# Fitting a nanobody to a bacterial DNA helicase

How can a binder cover a small nonpolar patch while also satisfying charges of both signs around it? This site on a bacterial DNA 3'-5' helicase poses that problem. Its helices and loops offer leucine, alanine and exposed glycine backbone, alongside glutamate, lysine and arginine.

Target sequence: MYQKLRALRLELARAQGVPPYVIFHDTTLMEIARARPRSLAGLGAVSGVGEAKLERYGPQFLKAVREA

Starting nanobody: QVQLQESGGGLVQAGGSLRLSCTTSGFTSRIFLYSWFRQAPGEEREFVGAIRARSPLTDYADSVKGRFTISRDNAKNTFYLQMNSLKTEDTAVYYCAALAALGDDPDSGPSVFYWGQGTQVTVSS

This is the structural model for those sequences.
């Protein structure tokens, strides 16, 4: 799970021309991988996922978790 | 004091419909997600659906897609769960919840859920 989320973060970071931590910090990705949230509500409850990141990246990371 | 209050629960026959309401009050922090959860006896609390506070984007559990609709009325500080084509497996205590920012960092939080007390929905065959 964690390696899949890291690959998605890298893809998004490259598309936006930012470092990967601007998408999510490593600790946030590790928590998403551990919790495996299957809903916007579950993802939004993860430490390090605020309103703006949930809006901007929420659907894509949920799709990645749901497809694993 | 932060409060969420569910209403509209009750007994309904399979195939019927029911609408739940949740009124929010006392929030000094910004709500950004409204959600419904449910819990059947002896089971863990299960996500039902969510709607963003400031956009029409919704998310639903697979078990309720096409049957349940979440909506909101920001002017009334209220959000709703319309439940159609109810099944006996939908029997549970339904909780409304609001995800709110605790600080001024919209990117990373922190954020917290606030919960209602729950309302019973019973679907008889």

All structures and outcomes here are computed predictions, with no laboratory measurement behind them. Numbering runs sequentially along each chain, without an antibody scheme, and residues belong to the binder unless marked as the target's. Each mutant is made from and compared with the parent sequence, meaning the best design so far.

## 1. Asp59 to Val, Pro106 to Phe

Is the mutant with Asp59 to Val and Pro106 to Phe predicted to bind worse?

Result: Yes, far worse. Asp59, in the CDR2 loop, packs against target Leu40, hydrogen-bonds to its backbone and forms a salt bridge with target Arg66. Pro106, in CDR3, makes backbone hydrogen bonds with target Glu51 and Ala52. The mutant cannot be placed confidently. Valine lacks aspartate's charge, but either replacement could be responsible.

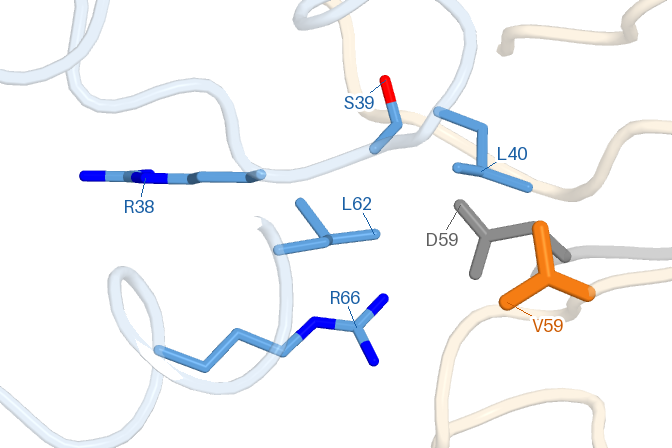
Asp59 to Val near target Leu40 and Arg66, with the old side chain gray, the new one orange and target residues blue. In every panel, a dashed line is a polar contact in that particular model; the text follows the consensus of the predictions, so the two can differ.

## 2. Asp59 to Glu, Phe113 to Ile

How does the mutant with Asp59 to Glu and Phe113 to Ile compare with the parent sequence on predicted binding?

Result: It falls behind. Phe113, in CDR3, rests on target Ala41 and Ala45. The new contacts are uncertain, but isoleucine may cover those alanines less well, and glutamate, though still acidic, may be too long for aspartate's place.

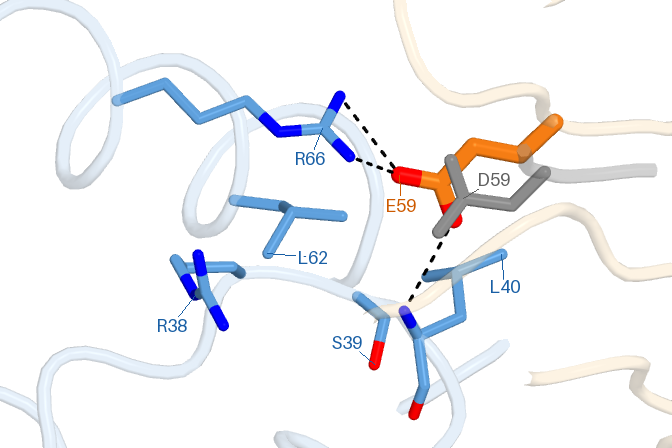
Asp59 to Glu beside target Leu40 and Arg66.

## 3. Leu33 to Gln, Ser35 to Val

Is predicted binding impaired by Leu33 to Gln and Ser35 to Val?

Result: Yes, it is impaired. In CDR1, Leu33 lies against target Leu40 and Ala41, while Ser35 only grazes that alanine. No reliable pose emerges. A polar amide facing nonpolar groups is a plausible cost, although valine may contribute.

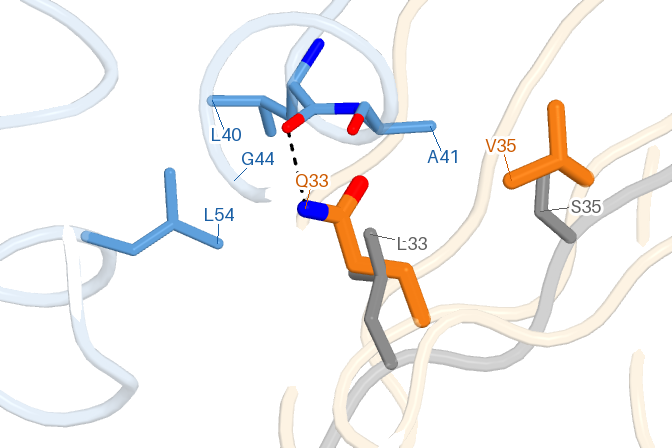
Leu33 to Gln and Ser35 to Val near target Leu40 and Ala41.

## 4. Phe32 to Lys, Asp59 to Tyr

Do Phe32 to Lys and Asp59 to Tyr affect binding?

Result: They seem to: predicted binding weakens greatly. Phe32, in CDR1, packs against target Glu51 and Leu54. Lysine might pair with the glutamate but would be a poor partner for the leucine, and tyrosine cannot form the salt bridge to target Arg66. Both explanations are inferences, since the mutant's position is unresolved.

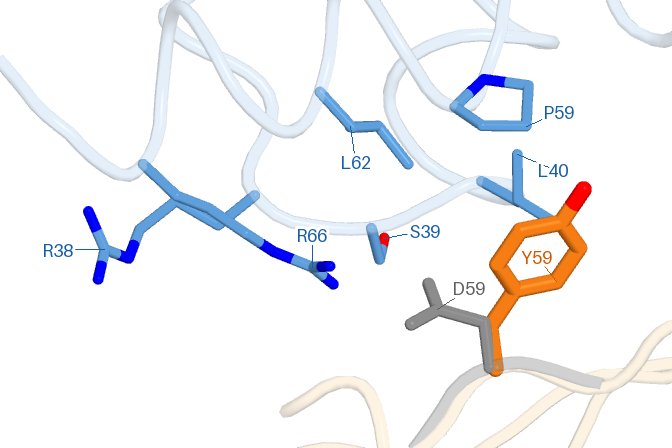
Asp59 to Tyr, overlaid on the parent's pose, near target Leu40 and Arg66.

## 5. Arg30 to Tyr, Asp59 to Tyr

The mutant with Arg30 to Tyr and Asp59 to Tyr is predicted to bind about as well as the parent sequence. True or false?

Result: False; it is predicted to bind far worse. Arg30, in CDR1, pairs with target Glu51, so these replacements remove the binder's half of two salt bridges. No dependable pose remains. Recurring losses whenever Asp59 changes cast suspicion on that position.

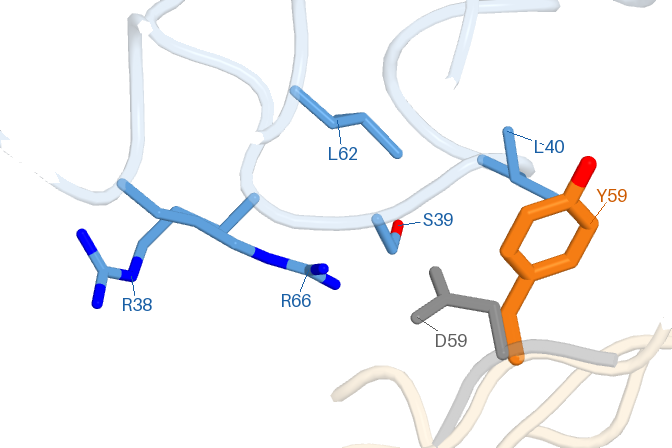
Asp59 to Tyr, placed on the parent's pose, beside target Leu40, Leu62 and Arg66.

## 6. Phe32 to Asn, Leu57 to Trp

Is the mutant with Phe32 to Asn and Leu57 to Trp expected to bind worse?

Result: Yes, much worse. Leu57, in CDR2, only brushes target Leu40 and Pro59, and where tryptophan would sit is unclear. Its bulk may not fit, or the small, polar asparagine may leave target Leu54 uncovered.

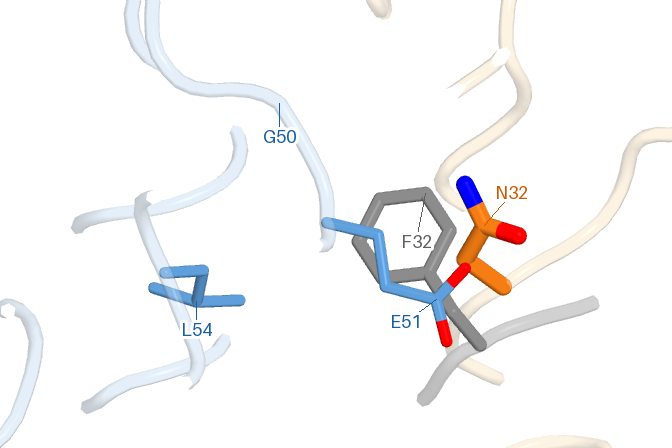
Phe32 to Asn near target Glu51 and Leu54.

## 7. Leu33 to Met, Asp107 to Val

Where do Leu33 to Met and Asp107 to Val leave predicted binding relative to the parent sequence?

Result: Behind it. Asp107, in CDR3, bonds backbone to backbone with target Gly50 and leans on target Lys53. With no trustworthy pose, the cause stays open: branched valine might distort the loop, or flexible methionine might pack less snugly than leucine.

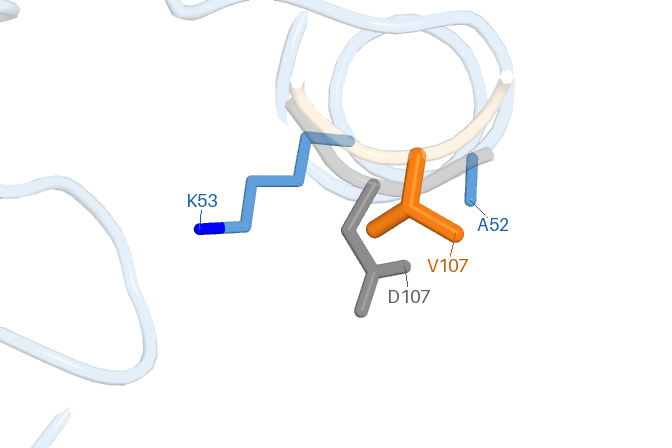
Asp107 to Val beside target Ala52 and Lys53.

## 8. Leu33 to Met, Pro106 to Leu

Is modelled binding impaired by Leu33 to Met and Pro106 to Leu?

Result: Yes, it is impaired. Proline's ring may hold CDR3 in shape for its backbone bonds to target Glu51 and Ala52. However, this mutant has no settled pose and shares Met33 with the previous one, so methionine could account for both losses.

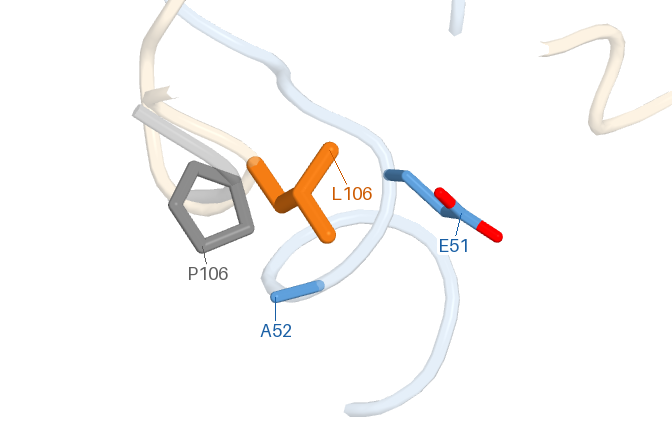
Pro106 to Leu near target Glu51 and Ala52.

## 9. Phe32 to Tyr, Arg54 to Tyr

Do Phe32 to Tyr and Arg54 to Tyr alter binding?

Result: Apparently so: computed binding weakens sharply. Arg54, in CDR2, forms a salt bridge with target Glu51, which Phe32 also touches. The new arrangement is uncertain, but losing that positive charge or adding a hydroxyl near target Leu54 could each be costly.

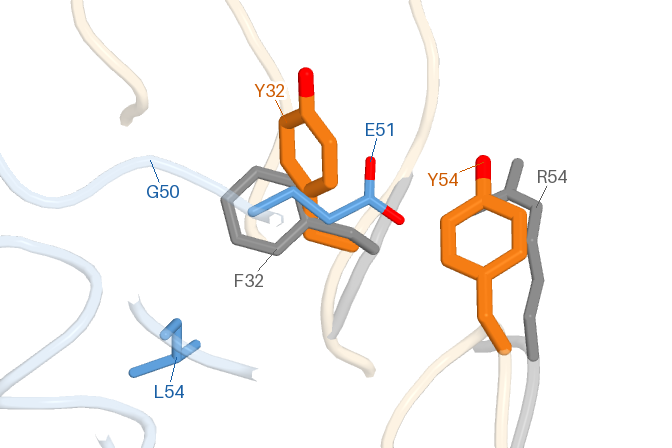
Phe32 to Tyr and Arg54 to Tyr, overlaid on the parent's pose, near target Glu51 and Leu54.

## 10. Pro106 to Glu, Ser108 to Tyr

The mutant with Pro106 to Glu and Ser108 to Tyr roughly equals the parent sequence in predicted binding. True or false?

Result: True, and the parent sequence is retained. Glu106 keeps both backbone bonds to target Glu51 and Ala52, so they do not require proline, but it brings a like charge close to that glutamate. In CDR3, Ser108 touches target Gly48, whereas Tyr108 lies against target His25 and Lys53. New packing may offset the repulsion.

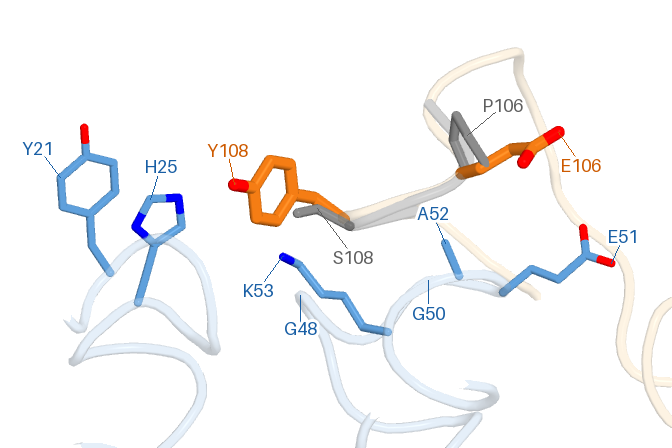
Pro106 to Glu and Ser108 to Tyr near target His25, Glu51 and Lys53.

## 11. Asp59 to Phe, Ser111 to Ile

Is the mutant with Asp59 to Phe and Ser111 to Ile predicted to bind worse?

Result: Yes, by a wide margin. Ser111, in CDR3, makes only glancing contact with target Gly44, Val49 and Gly50. The mutant cannot be positioned reliably. Isoleucine could crowd those residues, but the likelier cost is that phenylalanine reproduces neither of Asp59's polar bonds.

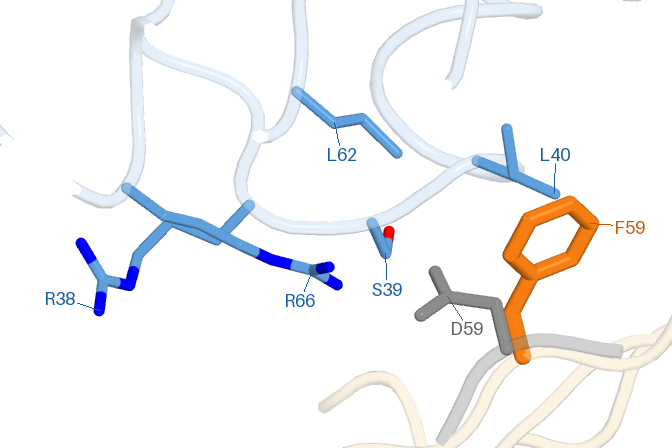
Asp59 to Phe, superimposed on the parent's pose, beside target Leu40 and Arg66.

## 12. Arg30 to Ser, Ser108 to Asp

How does the mutant with Arg30 to Ser and Ser108 to Asp compare with the parent sequence on predicted binding?

Result: It comes out ahead and becomes the parent sequence. Ser30 gives up the salt bridge to target Glu51 and makes no lasting contact. Asp108 stays against target Gly48, adds a backbone hydrogen bond to it and forms a salt bridge with target Lys53. These gains plausibly outweigh the lost pairing, though neither replacement is tested alone.

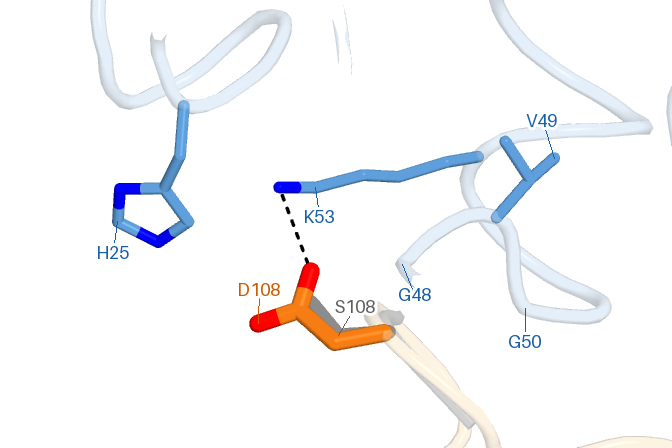
Ser108 to Asp near target Gly48 and Lys53.

## 13. Phe32 to Ile, Arg54 to Lys

Is predicted binding impaired by Phe32 to Ile and Arg54 to Lys?

Result: Yes, severely. Position 32 stays nonpolar and position 54 stays positive, yet no convincing pose results. Shape may therefore matter: a flat ring against target Glu51 and Leu54, or arginine's broad charged group facing that glutamate.

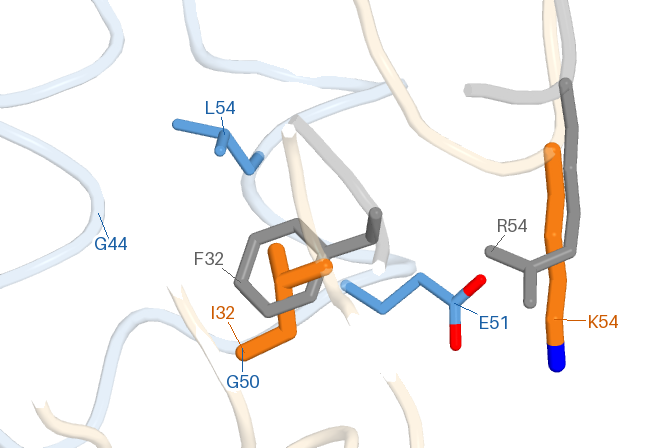
Phe32 to Ile and Arg54 to Lys beside target Glu51 and Leu54.

## 14. Leu99 to Thr, Asp108 to Gln

Do Leu99 to Thr and Asp108 to Gln affect binding?

Result: They seem to: modelled binding drops steeply. Leu99, in CDR3, covers target Gly44, where the absence of a side chain allows a close approach. The mutant's contacts are unresolved, but threonine may be too short, and neutral glutamine cannot keep the salt bridge to target Lys53.

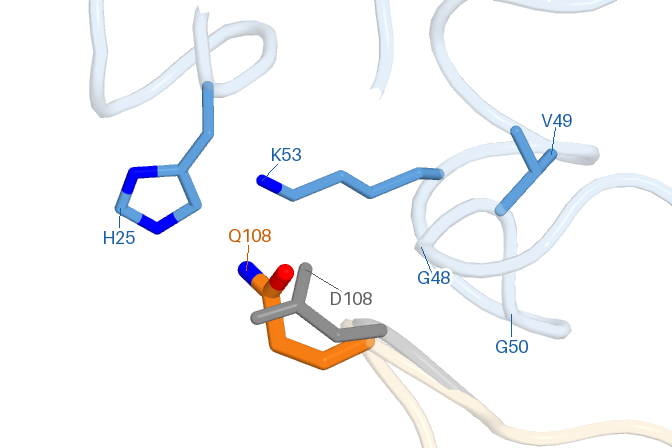
Asp108 to Gln near target Gly48 and Lys53.

## 15. Leu33 to His, Asp108 to Pro

Leu33 to His and Asp108 to Pro leave predicted binding about the same. True or false?

Result: False; it is predicted to be far weaker. Histidine would bring a polar ring toward target Leu40 and Ala41. Proline removes the acid facing target Lys53 and may bend the backbone away from target Gly48. There is no reliable pose to distinguish these possibilities.

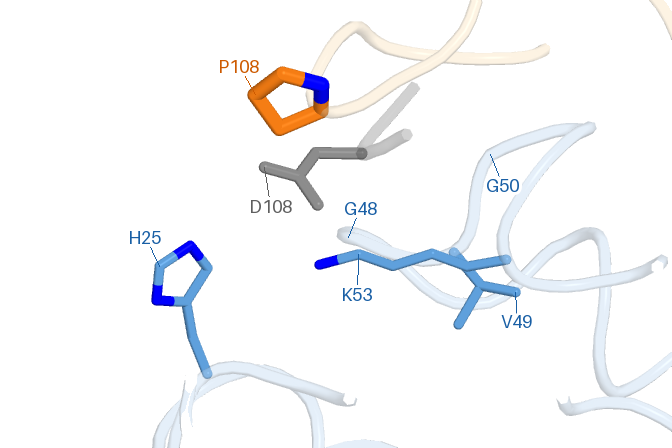
Asp108 to Pro, overlaid on the parent's pose, near target Gly48 and Lys53.

## 16. Leu33 to Met, Pro106 to His

Is the mutant with Leu33 to Met and Pro106 to His expected to bind worse?

Result: Yes, worse. Met33 still meets target Leu40 and Ala41, and His106 keeps both backbone bonds. Elsewhere, framework Phe37 loses contact with target Ala41, and Arg52 loses its hydrogen bond to the backbone of target Leu54. This suggests a subtle shift in seating, perhaps from methionine, since all three Met33 mutants fall behind.

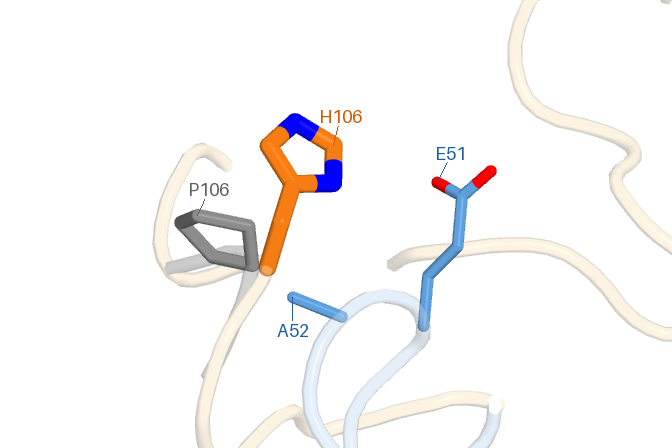
Pro106 to His beside target Glu51 and Ala52.

## 17. Asp59 to Trp, Leu99 to Val

Where do Asp59 to Trp and Leu99 to Val leave predicted binding relative to the parent sequence?

Result: Far behind it. Tryptophan puts a large neutral ring in place of the acid that engages target Leu40 and Arg66, while valine may fall short of target Gly44. The pose is too uncertain to confirm either cause.

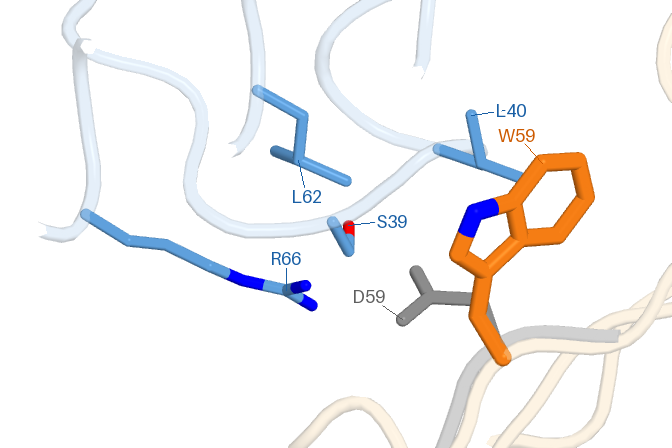
Asp59 to Trp, placed on the parent's pose, near target Leu40 and Arg66.

## 18. Asp108 to Leu, Phe113 to Trp

Is computed binding impaired by Asp108 to Leu and Phe113 to Trp?

Result: Yes, it is impaired. Leucine offers no charge to target Lys53, and tryptophan may be too large for phenylalanine's place by target Ala41. No clear pose shows which matters more.

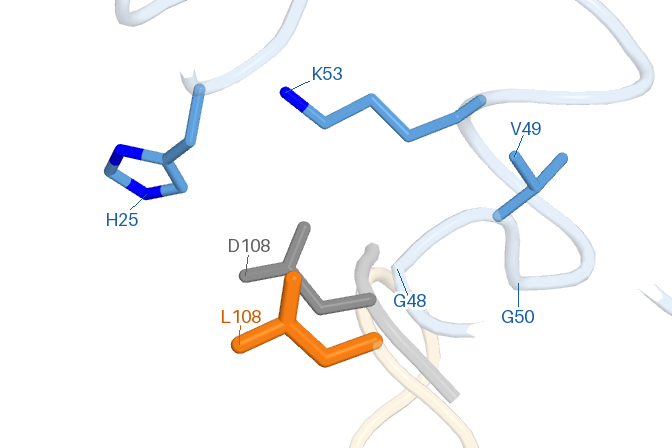
Asp108 to Leu beside target Gly48 and Lys53.

## 19. Arg52 to Met, Ala101 to Ser

Do Arg52 to Met and Ala101 to Ser affect binding?

Result: They seem to: predicted binding improves greatly, and both replacements are kept. Arg52, in CDR2, hydrogen-bonds to the backbone of target Leu54 and Glu55 and rests against the latter. Met52 instead nestles among target Leu40, Glu51, Leu54 and Glu55. Nearby, Ser55 gains a hydrogen bond to target Glu55, and Leu57 settles against target Leu40 and Glu55.

In exchange, Pro106 loses its bond to target Ala52, and Asp107 its packing on target Lys53. Position 101, in CDR3, makes no steady contact before or after. Methionine's nonpolar fit between the target's leucines is thus the likelier explanation, though an indirect effect of serine remains possible.

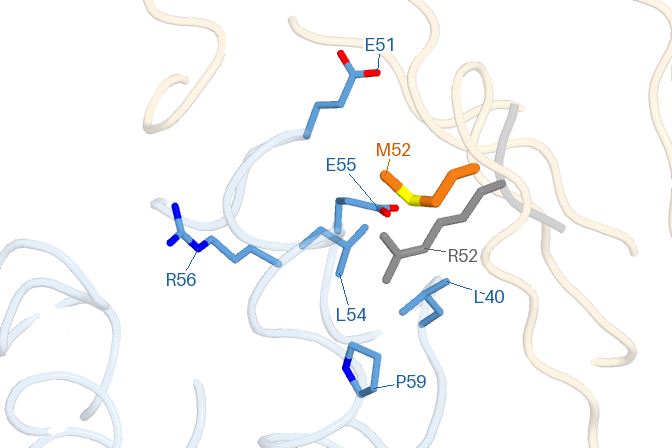
Arg52 to Met among target Leu40, Glu51, Leu54 and Glu55.

## What this target wants from a binder

The best design is mutant 19, which carries Arg30 to Ser, Arg52 to Met, Ala101 to Ser and Ser108 to Asp. It is predicted to bind far better than the starting nanobody, with a confidently modelled interface.

Final sequence: QVQLQESGGGLVQAGGSLRLSCTTSGFTSSIFLYSWFRQAPGEEREFVGAIMARSPLTDYADSVKGRFTISRDNAKNTFYLQMNSLKTEDTAVYYCAALASLGDDPDDGPSVFYWGQGTQVTVSS

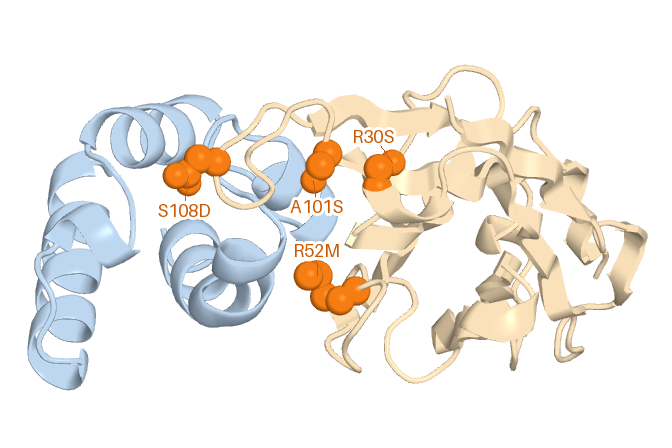
The final complex, with the target pale blue, the binder pale orange and side chains that differ from the start as orange spheres.

The predictions favor a nonpolar center. Phe32, Leu33, Met52 and Leu57 together cover target Leu40 and Leu54. Phe37, Phe47 and Phe113 gather around target Ala41, and Leu99 lies over target Gly44 and Ala45.

Around that center they favor matched charges: Asp59 with target Arg66, Arg54 with target Glu51, and Asp108 with target Lys53. Ser55 bonds to target Glu55, while the backbone of positions 106 to 108 bonds to target Glu51, Gly50 and Gly48. The salt bridge from position 30 appears dispensable.

Because the replacements come in pairs, lessons about single positions remain inferences. The predictions argue most consistently against replacing Asp59, Phe32 or Leu33, even with close chemical relatives. They also disfavor replacing Arg54 or Phe113, shortening Leu99, or removing the acid at position 108.